The target is the antibiotic biosynthesis monooxygenase from Rhodobacterales.

Target sequence: MFVVTVEFKVHQDAADRFADLLRENADRSRTDEPGCHQFDVCRNAAEPATFFLYEVYTSPQAFDAHSATAHFRHFDAAVADMVAAKTVRTYDEVWQ

Starting binder sequence: DSPELEAKIKEIFEAFIESMTPSMKKKFFEKLERALENEDEEEKETLMSYYIAYFASILKKNGVDASEEAIALFLSLAKEKMEEFLNQ

Predicted complex (target, then binder):
């Protein structure tokens, strides 16, 4: 298992559009990617421009493959001007 | 397509299968079945391209050239294992 966490901070006026685009990318990732096991999108209603993602892949190779998908590339391009900060962390030791 | 290369690819495939939890295997094979049975040719091509790229990455990490033949063998092993898994 390979876990990826992402924190996004987006511009306030883009928050709802970003949420829609992010949820579409998450849905496609879960549905279409052979190596994506879980993709949660989290937002606290009190902080509508901050998002937390919890992503589970089979391996680092599955995460590399995620970055090459059409839906990710579309998402990444579509939100580029909305993002104020992005923090990515990875975890290669995962216990359940 | 040497017998040694085929044996190596089968070994890599078995290690890949064993790296997944039962839940991960279930989702992996259900998605593969859905992709193979997709009636929209453009969408099927896109979904299958994700499997091809994923398998190529696995083969390369294990020191094997990701040739068309190597990927095709990996995919055939995946289809065979899928039939076993989903028909239990």

All structures and changes in binding described here are predictions, not measurements.

## Candidate 1: position 53

With Ala53→Ile in helix 3, the binder is about level by the score with the starting design, which remains the baseline. Alanine has no steady target contact, whereas isoleucine reaches the target's Ala65 and Ala68. Elsewhere, binder Tyr50 switches hydrogen-bond partners and binder Glu43 approaches the like-charged target Asp32, which may offset the added packing.

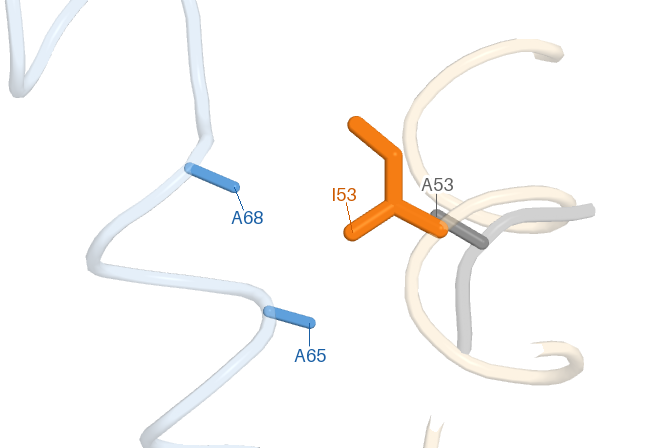
Ala53→Ile, with the old side chain in gray, the new one in orange, and target Ala65 and Ala68 in blue. Dashes in these pictures mark polar contacts in a single prediction; the text goes by what most predictions agree on, which may be fewer bonds.

## Candidate 2: position 43

Glu43→Pro is inferior by the score and is dropped. The glutamate has no lasting contact to lose, yet the mutant cannot be placed reliably on the target. Proline lacks a backbone NH and may distort helix 3, which carries much of the binder's interface.

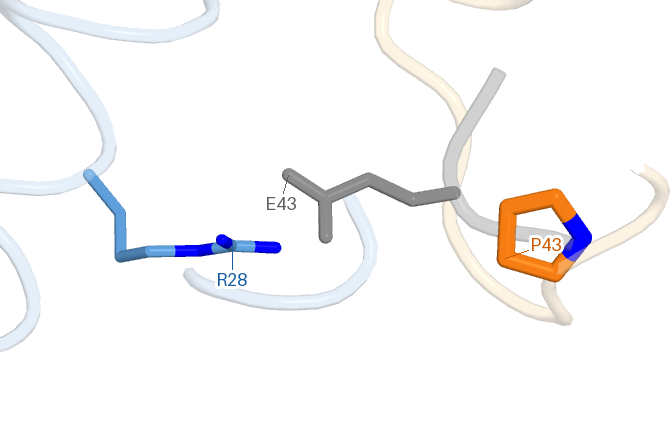
Glu43→Pro overlaid on the baseline pose, with target Arg28.

## Candidate 3: positions 23, 24, 50 and 51

Ser23→Pro, Met24→Gln, Tyr50→Asn and Tyr51→His together are far inferior by the score, so the baseline stands. No dependable complex emerges. In the baseline, Met24 rests against target Met1, His37 and Thr58, Tyr50 against Asp32, Thr69 and His71, and Tyr51 against Pro34. Ser23 only grazes target His37, but proline there could disturb helix 2. The effects cannot be separated.

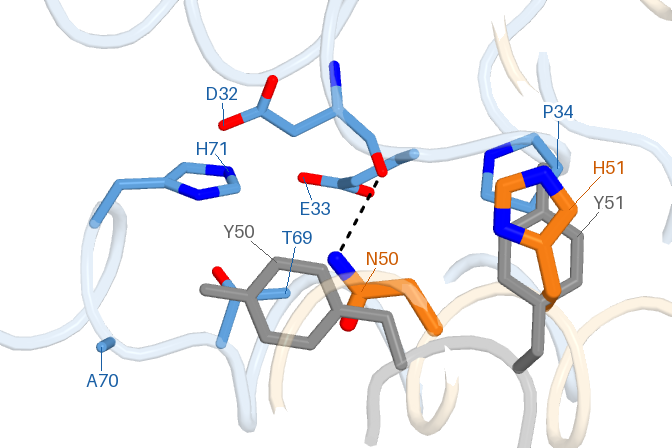
Tyr50→Asn and Tyr51→His, with target residues including Asp32, Pro34 and His71.

## Candidate 4: positions 27, 50, 51 and 54

Combining Lys27→Gln, Tyr50→Asn, Tyr51→His and Tyr54→Leu gives a candidate that is superior by the score and becomes the baseline. Gln27 hydrogen-bonds to the side chain of target His37, where lysine bonded to its backbone. Asn50 trades the tyrosine's broad contacts for a hydrogen bond to the backbone of target Asp32. His51 still meets target Pro34, and Leu54 retains Pro34 and Ala62 while giving up Gly35.

Smaller side chains may fit this target loop more comfortably, though no single mutation can take the credit. Asn50 and His51 also occur in candidate 3, which suggests that the trouble there involves the mutations accompanying them.

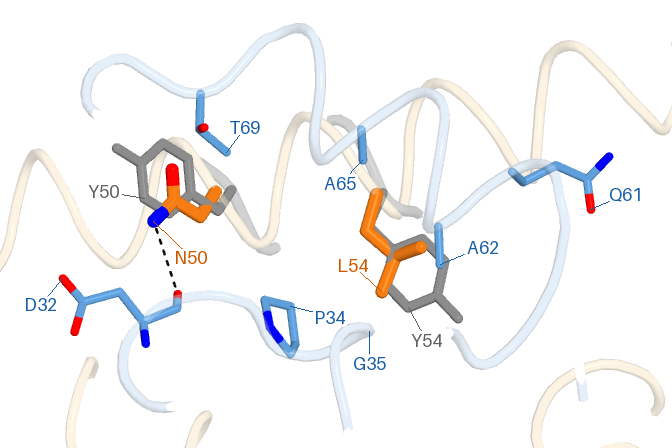
Tyr54→Leu and Tyr50→Asn, with target residues including Asp32, Pro34 and Ala62.

## Candidate 5: positions 28, 31, 50 and 58

By the score, the set Phe28→Leu, Lys31→Val, Asn50→Met and Ile58→Gln is far inferior, and it is discarded. Its placement is uncertain. In the baseline, Phe28 touches target Pro34, Lys31 hydrogen-bonds to the target backbone at Arg30, Glu33 and Cys36, and Asn50 does so at Asp32. Valine and methionine side chains cannot donate such bonds, a plausible part of the loss.

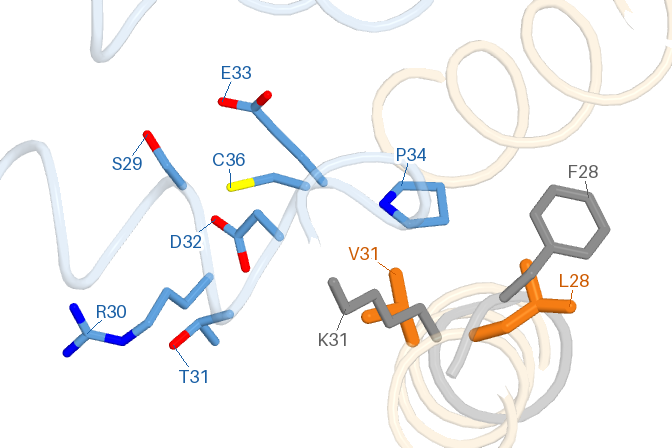
Lys31→Val and Phe28→Leu, with target residues including Arg30, Glu33, Pro34 and Cys36.

## Candidate 6: positions 24, 51, 57 and 61

Met24→Asp, His51→Phe, Ser57→Asp and Lys61→Thr are jointly far inferior by the score and are not kept. The prediction settles on no trustworthy arrangement. One aspartate replaces the methionine lying against target Met1 and His37, and the other replaces a serine bonded to the backbone of target Gln61. Partly burying these new charges could be costly.

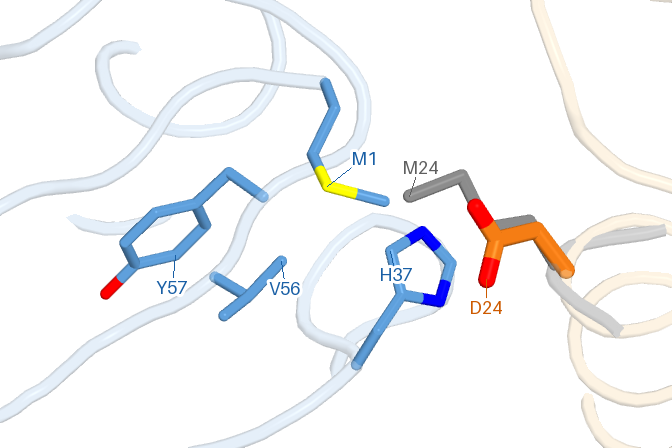
Met24→Asp overlaid on the baseline pose, with target Met1, His37, Val56 and Tyr57.

## Candidate 7: position 53

Ala53→Ile, made on the current baseline, is superior by the score and is carried forward. Alanine here touches only target Ala65. Isoleucine extends to Ala68, and binder Leu54 gains contact with Ala65. The small methyl groups on this target helix appear to leave room for a larger nonpolar partner. The same mutation makes little difference in candidate 1, so its value seems to depend on the surrounding binder residues.

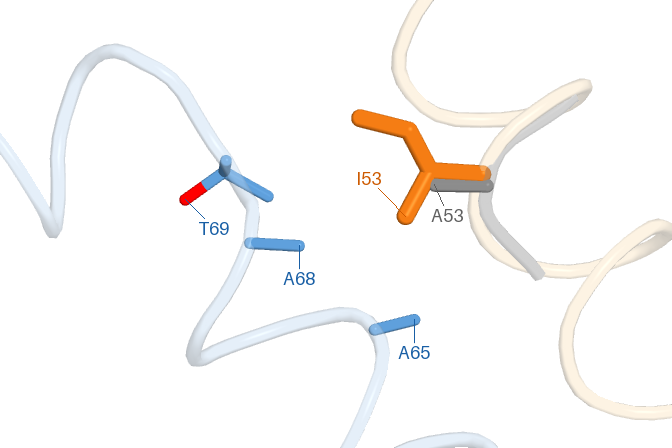
Ala53→Ile, with target Ala65, Ala68 and Thr69.

## Candidate 8: positions 30, 31, 57 and 73

The candidate bearing Glu30→Asp, Lys31→Phe, Ser57→Gln and Leu73→Phe is inferior by the score and is set aside. Phe31 lies along the target from Thr31 to Pro34, and Gln57 spreads over Gln61, Asp64 and Ala65, but both positions lose their hydrogen bonds to the target backbone. Binder Arg34 also loses its salt bridge to target Asp32, while binder positions 30 and 73 remain without steady contacts. The added packing, even with new backbone bonds from binder Gln27, apparently fails to compensate.

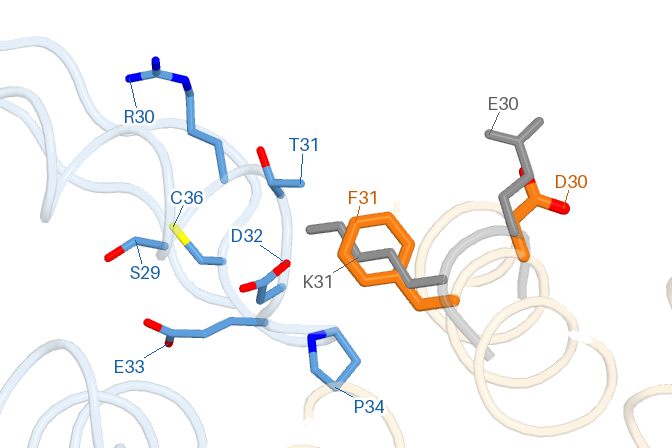
Lys31→Phe and Glu30→Asp, with target residues including Thr31, Asp32, Glu33 and Pro34.

## Candidate 9: position 33

Glu33→Lys leaves the binder essentially unchanged by the score and is not adopted. Neither side chain engages the target steadily, although binder Lys31 picks up a contact with target Thr31. Charge at this helix 2 position seems to matter little.

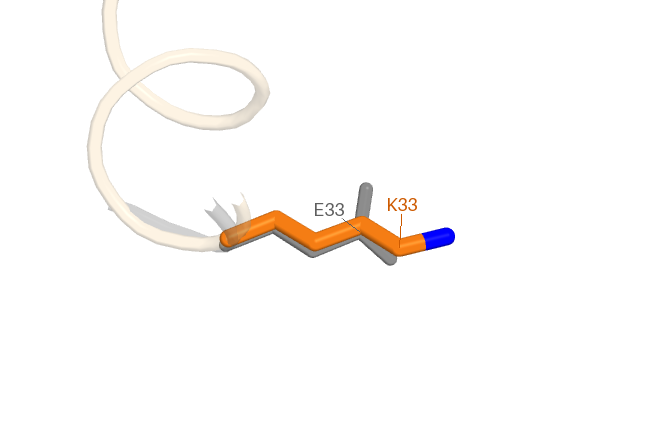
Glu33→Lys, with no target residue near enough to be drawn.

## Candidate 10: position 51

His51→Leu is inferior by the score, so histidine stays. Both residues sit against target Pro34, and binder Thr46 even gains a contact with target Asp32. The contacts do not explain the decline, though the flat, polar imidazole may suit this site better than a branched hydrocarbon.

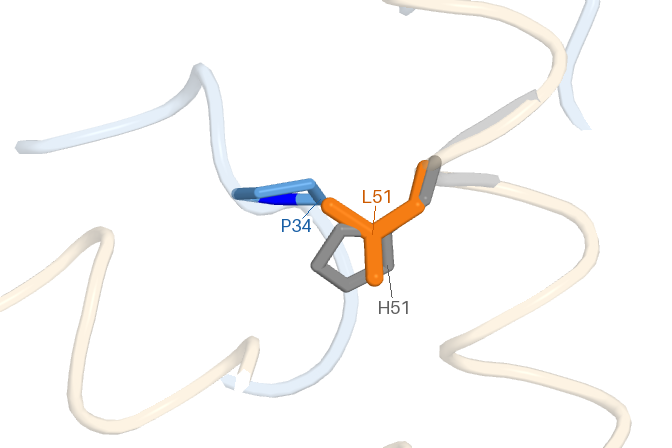
His51→Leu, with target Pro34.

## Candidate 11: position 51

His51→Arg proves far inferior by the score and is rejected. Arginine keeps the contact with target Pro34 and adds a hydrogen bond to the backbone of Asp32. However, binder Arg34 loses both its salt bridge to that aspartate and its bond to the backbone of target Thr31. The new arginine may repel or displace the existing one, costing more than it contributes.

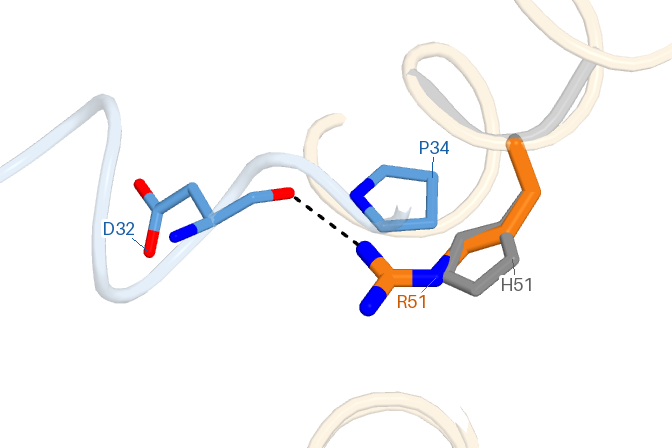
His51→Arg, with target Asp32 and Pro34.

## Candidate 12: positions 1 and 30

Asp1→Ser with Glu30→Asp is superior by the score, and both mutations enter the baseline. Neither position has a steady target contact before or after, so the interface offers no explanation. The pair removes a negative charge at the binder's N-terminus and shortens an acidic side chain in helix 2, and which change matters is unresolved.

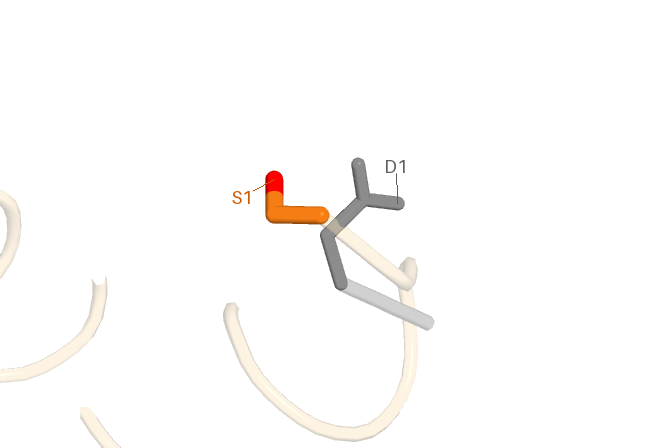
Asp1→Ser, with no target residue near enough to be drawn.

## Candidate 13: positions 53 and 57

With Ile53→Trp and Ser57→Thr, the binder is far inferior by the score, and neither is retained. Tryptophan touches target Ala68 but no longer Ala65. Threonine stays against target Gln61 without serine's hydrogen bond to its backbone. The indole may be too bulky for this helix surface, or threonine's extra methyl may turn the hydroxyl away.

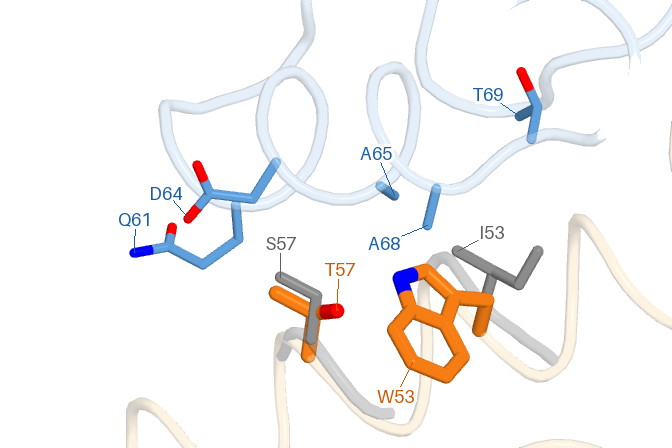
Ser57→Thr and Ile53→Trp, with target residues including Gln61, Ala65 and Ala68.

## Candidate 14: positions 24, 31, 50 and 54

Met24→Phe, Lys31→Tyr, Asn50→Trp and Leu54→Ile yield a candidate far inferior by the score, leaving the baseline as it is. No binding mode is predicted with confidence. Large rings replace both Lys31 and Asn50, which bond to the target backbone, so crowding and lost hydrogen bonds are reasonable suspects. Isoleucine also reshapes the side chain facing target Pro34, Ala62 and Ala65.

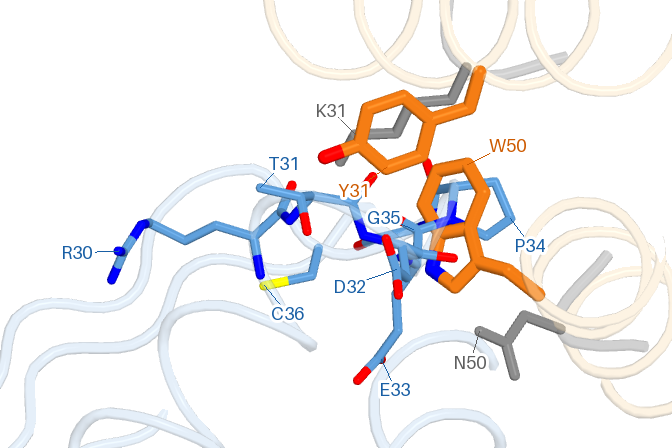
Lys31→Tyr and Asn50→Trp overlaid on the baseline pose, with target Arg30 through Cys36.

## Candidate 15: positions 54 and 58

The pair Leu54→Val and Ile58→Lys is far inferior by the score and is dropped. Its position on the target is poorly defined. Baseline Leu54 spans target Pro34, Ala62 and Ala65, a gap valine may be too short to fill. Ile58 merely brushes target Gln61, but a charge there could also contribute.

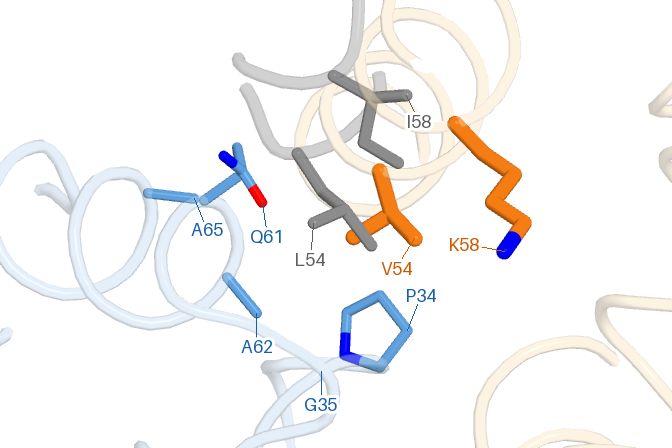
Leu54→Val and Ile58→Lys, with target residues including Pro34, Gln61, Ala62 and Ala65.

## Candidate 16: position 27

By the score, Gln27→Tyr is far inferior, and glutamine remains. Tyrosine contacts target Cys36 and His37 and bonds to the backbone of Arg30, but forfeits the hydrogen bond to His37. That bond, or the slimmer side chain making it, appears to be worth more than the new contacts.

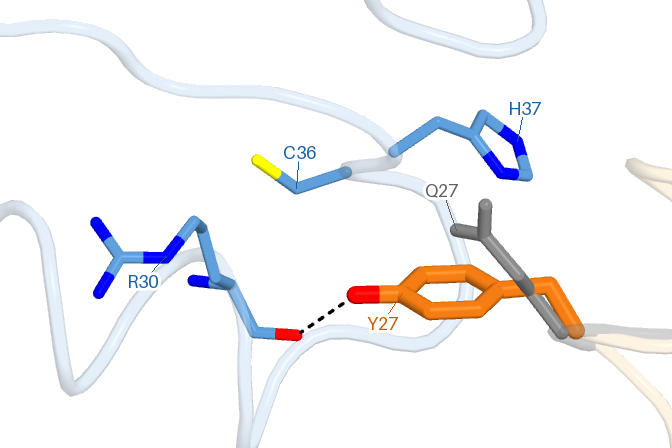
Gln27→Tyr, with target Arg30, Cys36 and His37.

## Candidate 17: positions 28, 34, 53 and 61

Taken together, Phe28→Glu, Arg34→Lys, Ile53→Lys and Lys61→Gln are far inferior by the score and go no further. Glu28 and Lys53 form hydrogen bonds to the target backbone at Gly35 and Ala68, respectively, but put charges where nonpolar groups lay. Lys34 keeps none of arginine's bonds to target Thr31 and Asp32, while binder position 61 still touches target Gln61. The lost salt bridge and the cost of stripping water from charged groups may both count.

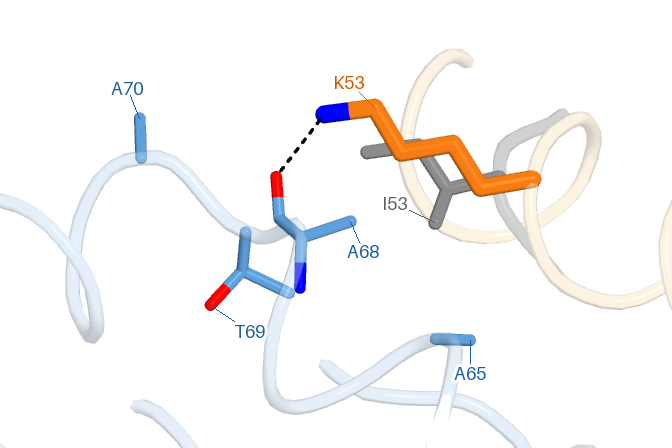
Ile53→Lys, with target Ala65, Ala68, Thr69 and Ala70.

## Candidate 18: position 54

Leu54→Gln is far inferior by the score, so leucine is kept. Glutamine holds on to target Pro34 but loses Ala62 and Ala65, whose methyl groups offer an amide no hydrogen-bond partner. This single mutation suggests that a hydrophobic bridge between the target's loop and helix is important.

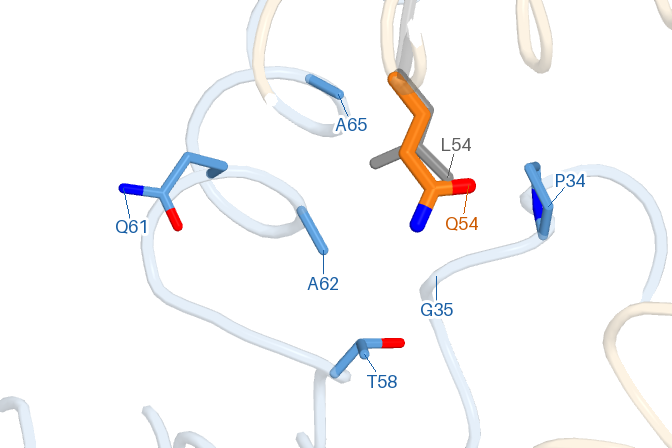
Leu54→Gln, with target residues including Pro34, Ala62 and Ala65.

## Candidate 19: positions 20, 31, 47 and 61

Met20→Arg, Lys31→Arg, Leu47→Ile and Lys61→Arg make the binder far inferior by the score and are not adopted. The modelled complex is too uncertain to interpret. In the baseline, Met20 touches target Thr58, Leu47 touches Asp32, and Lys61 touches Gln61. Arginine preserves the charge of binder Lys31, but its broad guanidinium may not fit the same backbone site. Any of the other mutations could also be responsible.

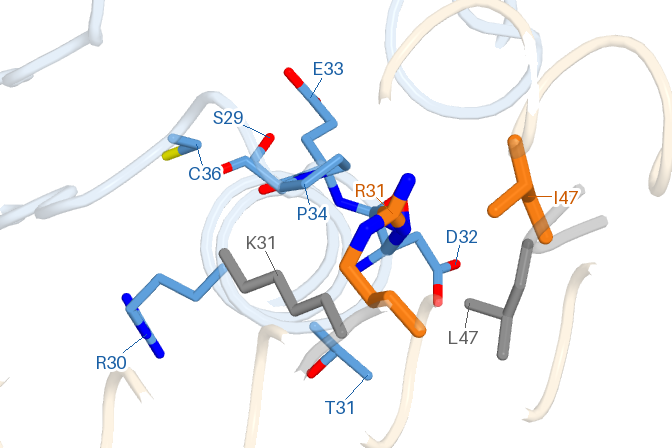
Lys31→Arg and Leu47→Ile, with target residues including Arg30, Asp32, Glu33 and Cys36.

## What the predictions favor

The best design is candidate 12, far superior to the start by the score and with a confidently predicted interface. It carries Asp1→Ser, Lys27→Gln, Glu30→Asp, Tyr50→Asn, Tyr51→His, Ala53→Ile and Tyr54→Leu.

Final binder sequence: SSPELEAKIKEIFEAFIESMTPSMKKQFFDKLERALENEDEEEKETLMSNHIILFASILKKNGVDASEEAIALFLSLAKEKMEEFLNQ

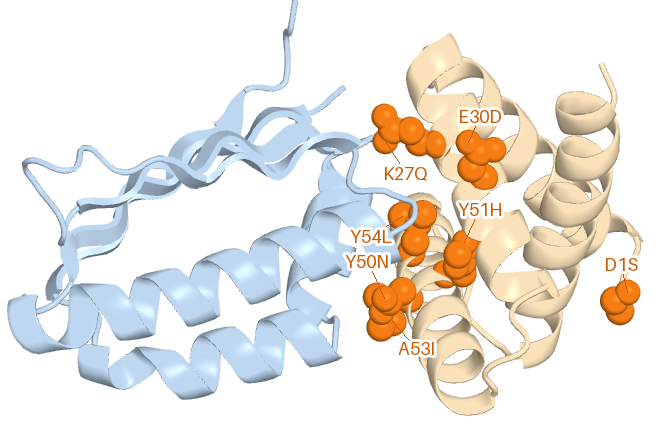
The final complex, with the target in pale blue, the binder in pale orange, and side chains that differ from the start as orange spheres.

Along the target's Arg30 to His37 segment, the predictions favor well-placed hydrogen bonds. Binder Lys31, Arg34 and Asn50 donate to the backbone, Arg34 also pairs with target Asp32, and Gln27 bonds to target His37.

They also favor close packing around target Pro34, supplied by binder Phe28, His51 and Leu54, and medium-sized aliphatic side chains, Ile53 and Leu54, against the alanines of the neighboring target helix. Binder Met24 against target Met1 and His37, and the small Ser57 at target Gln61, round out the main contacts. Single mutations support the choices at binder positions 27, 51, 53 and 54, while the rest are inferred from contacts and combined changes.

The predictions disfavor tyrosine at binder position 27, leucine or arginine at 51, glutamine at 54 and proline at 43. Every candidate that replaces Lys31 is also inferior, although each carries other mutations. Extra bulk or a new hydrogen bond tends not to pay when it displaces an existing polar interaction.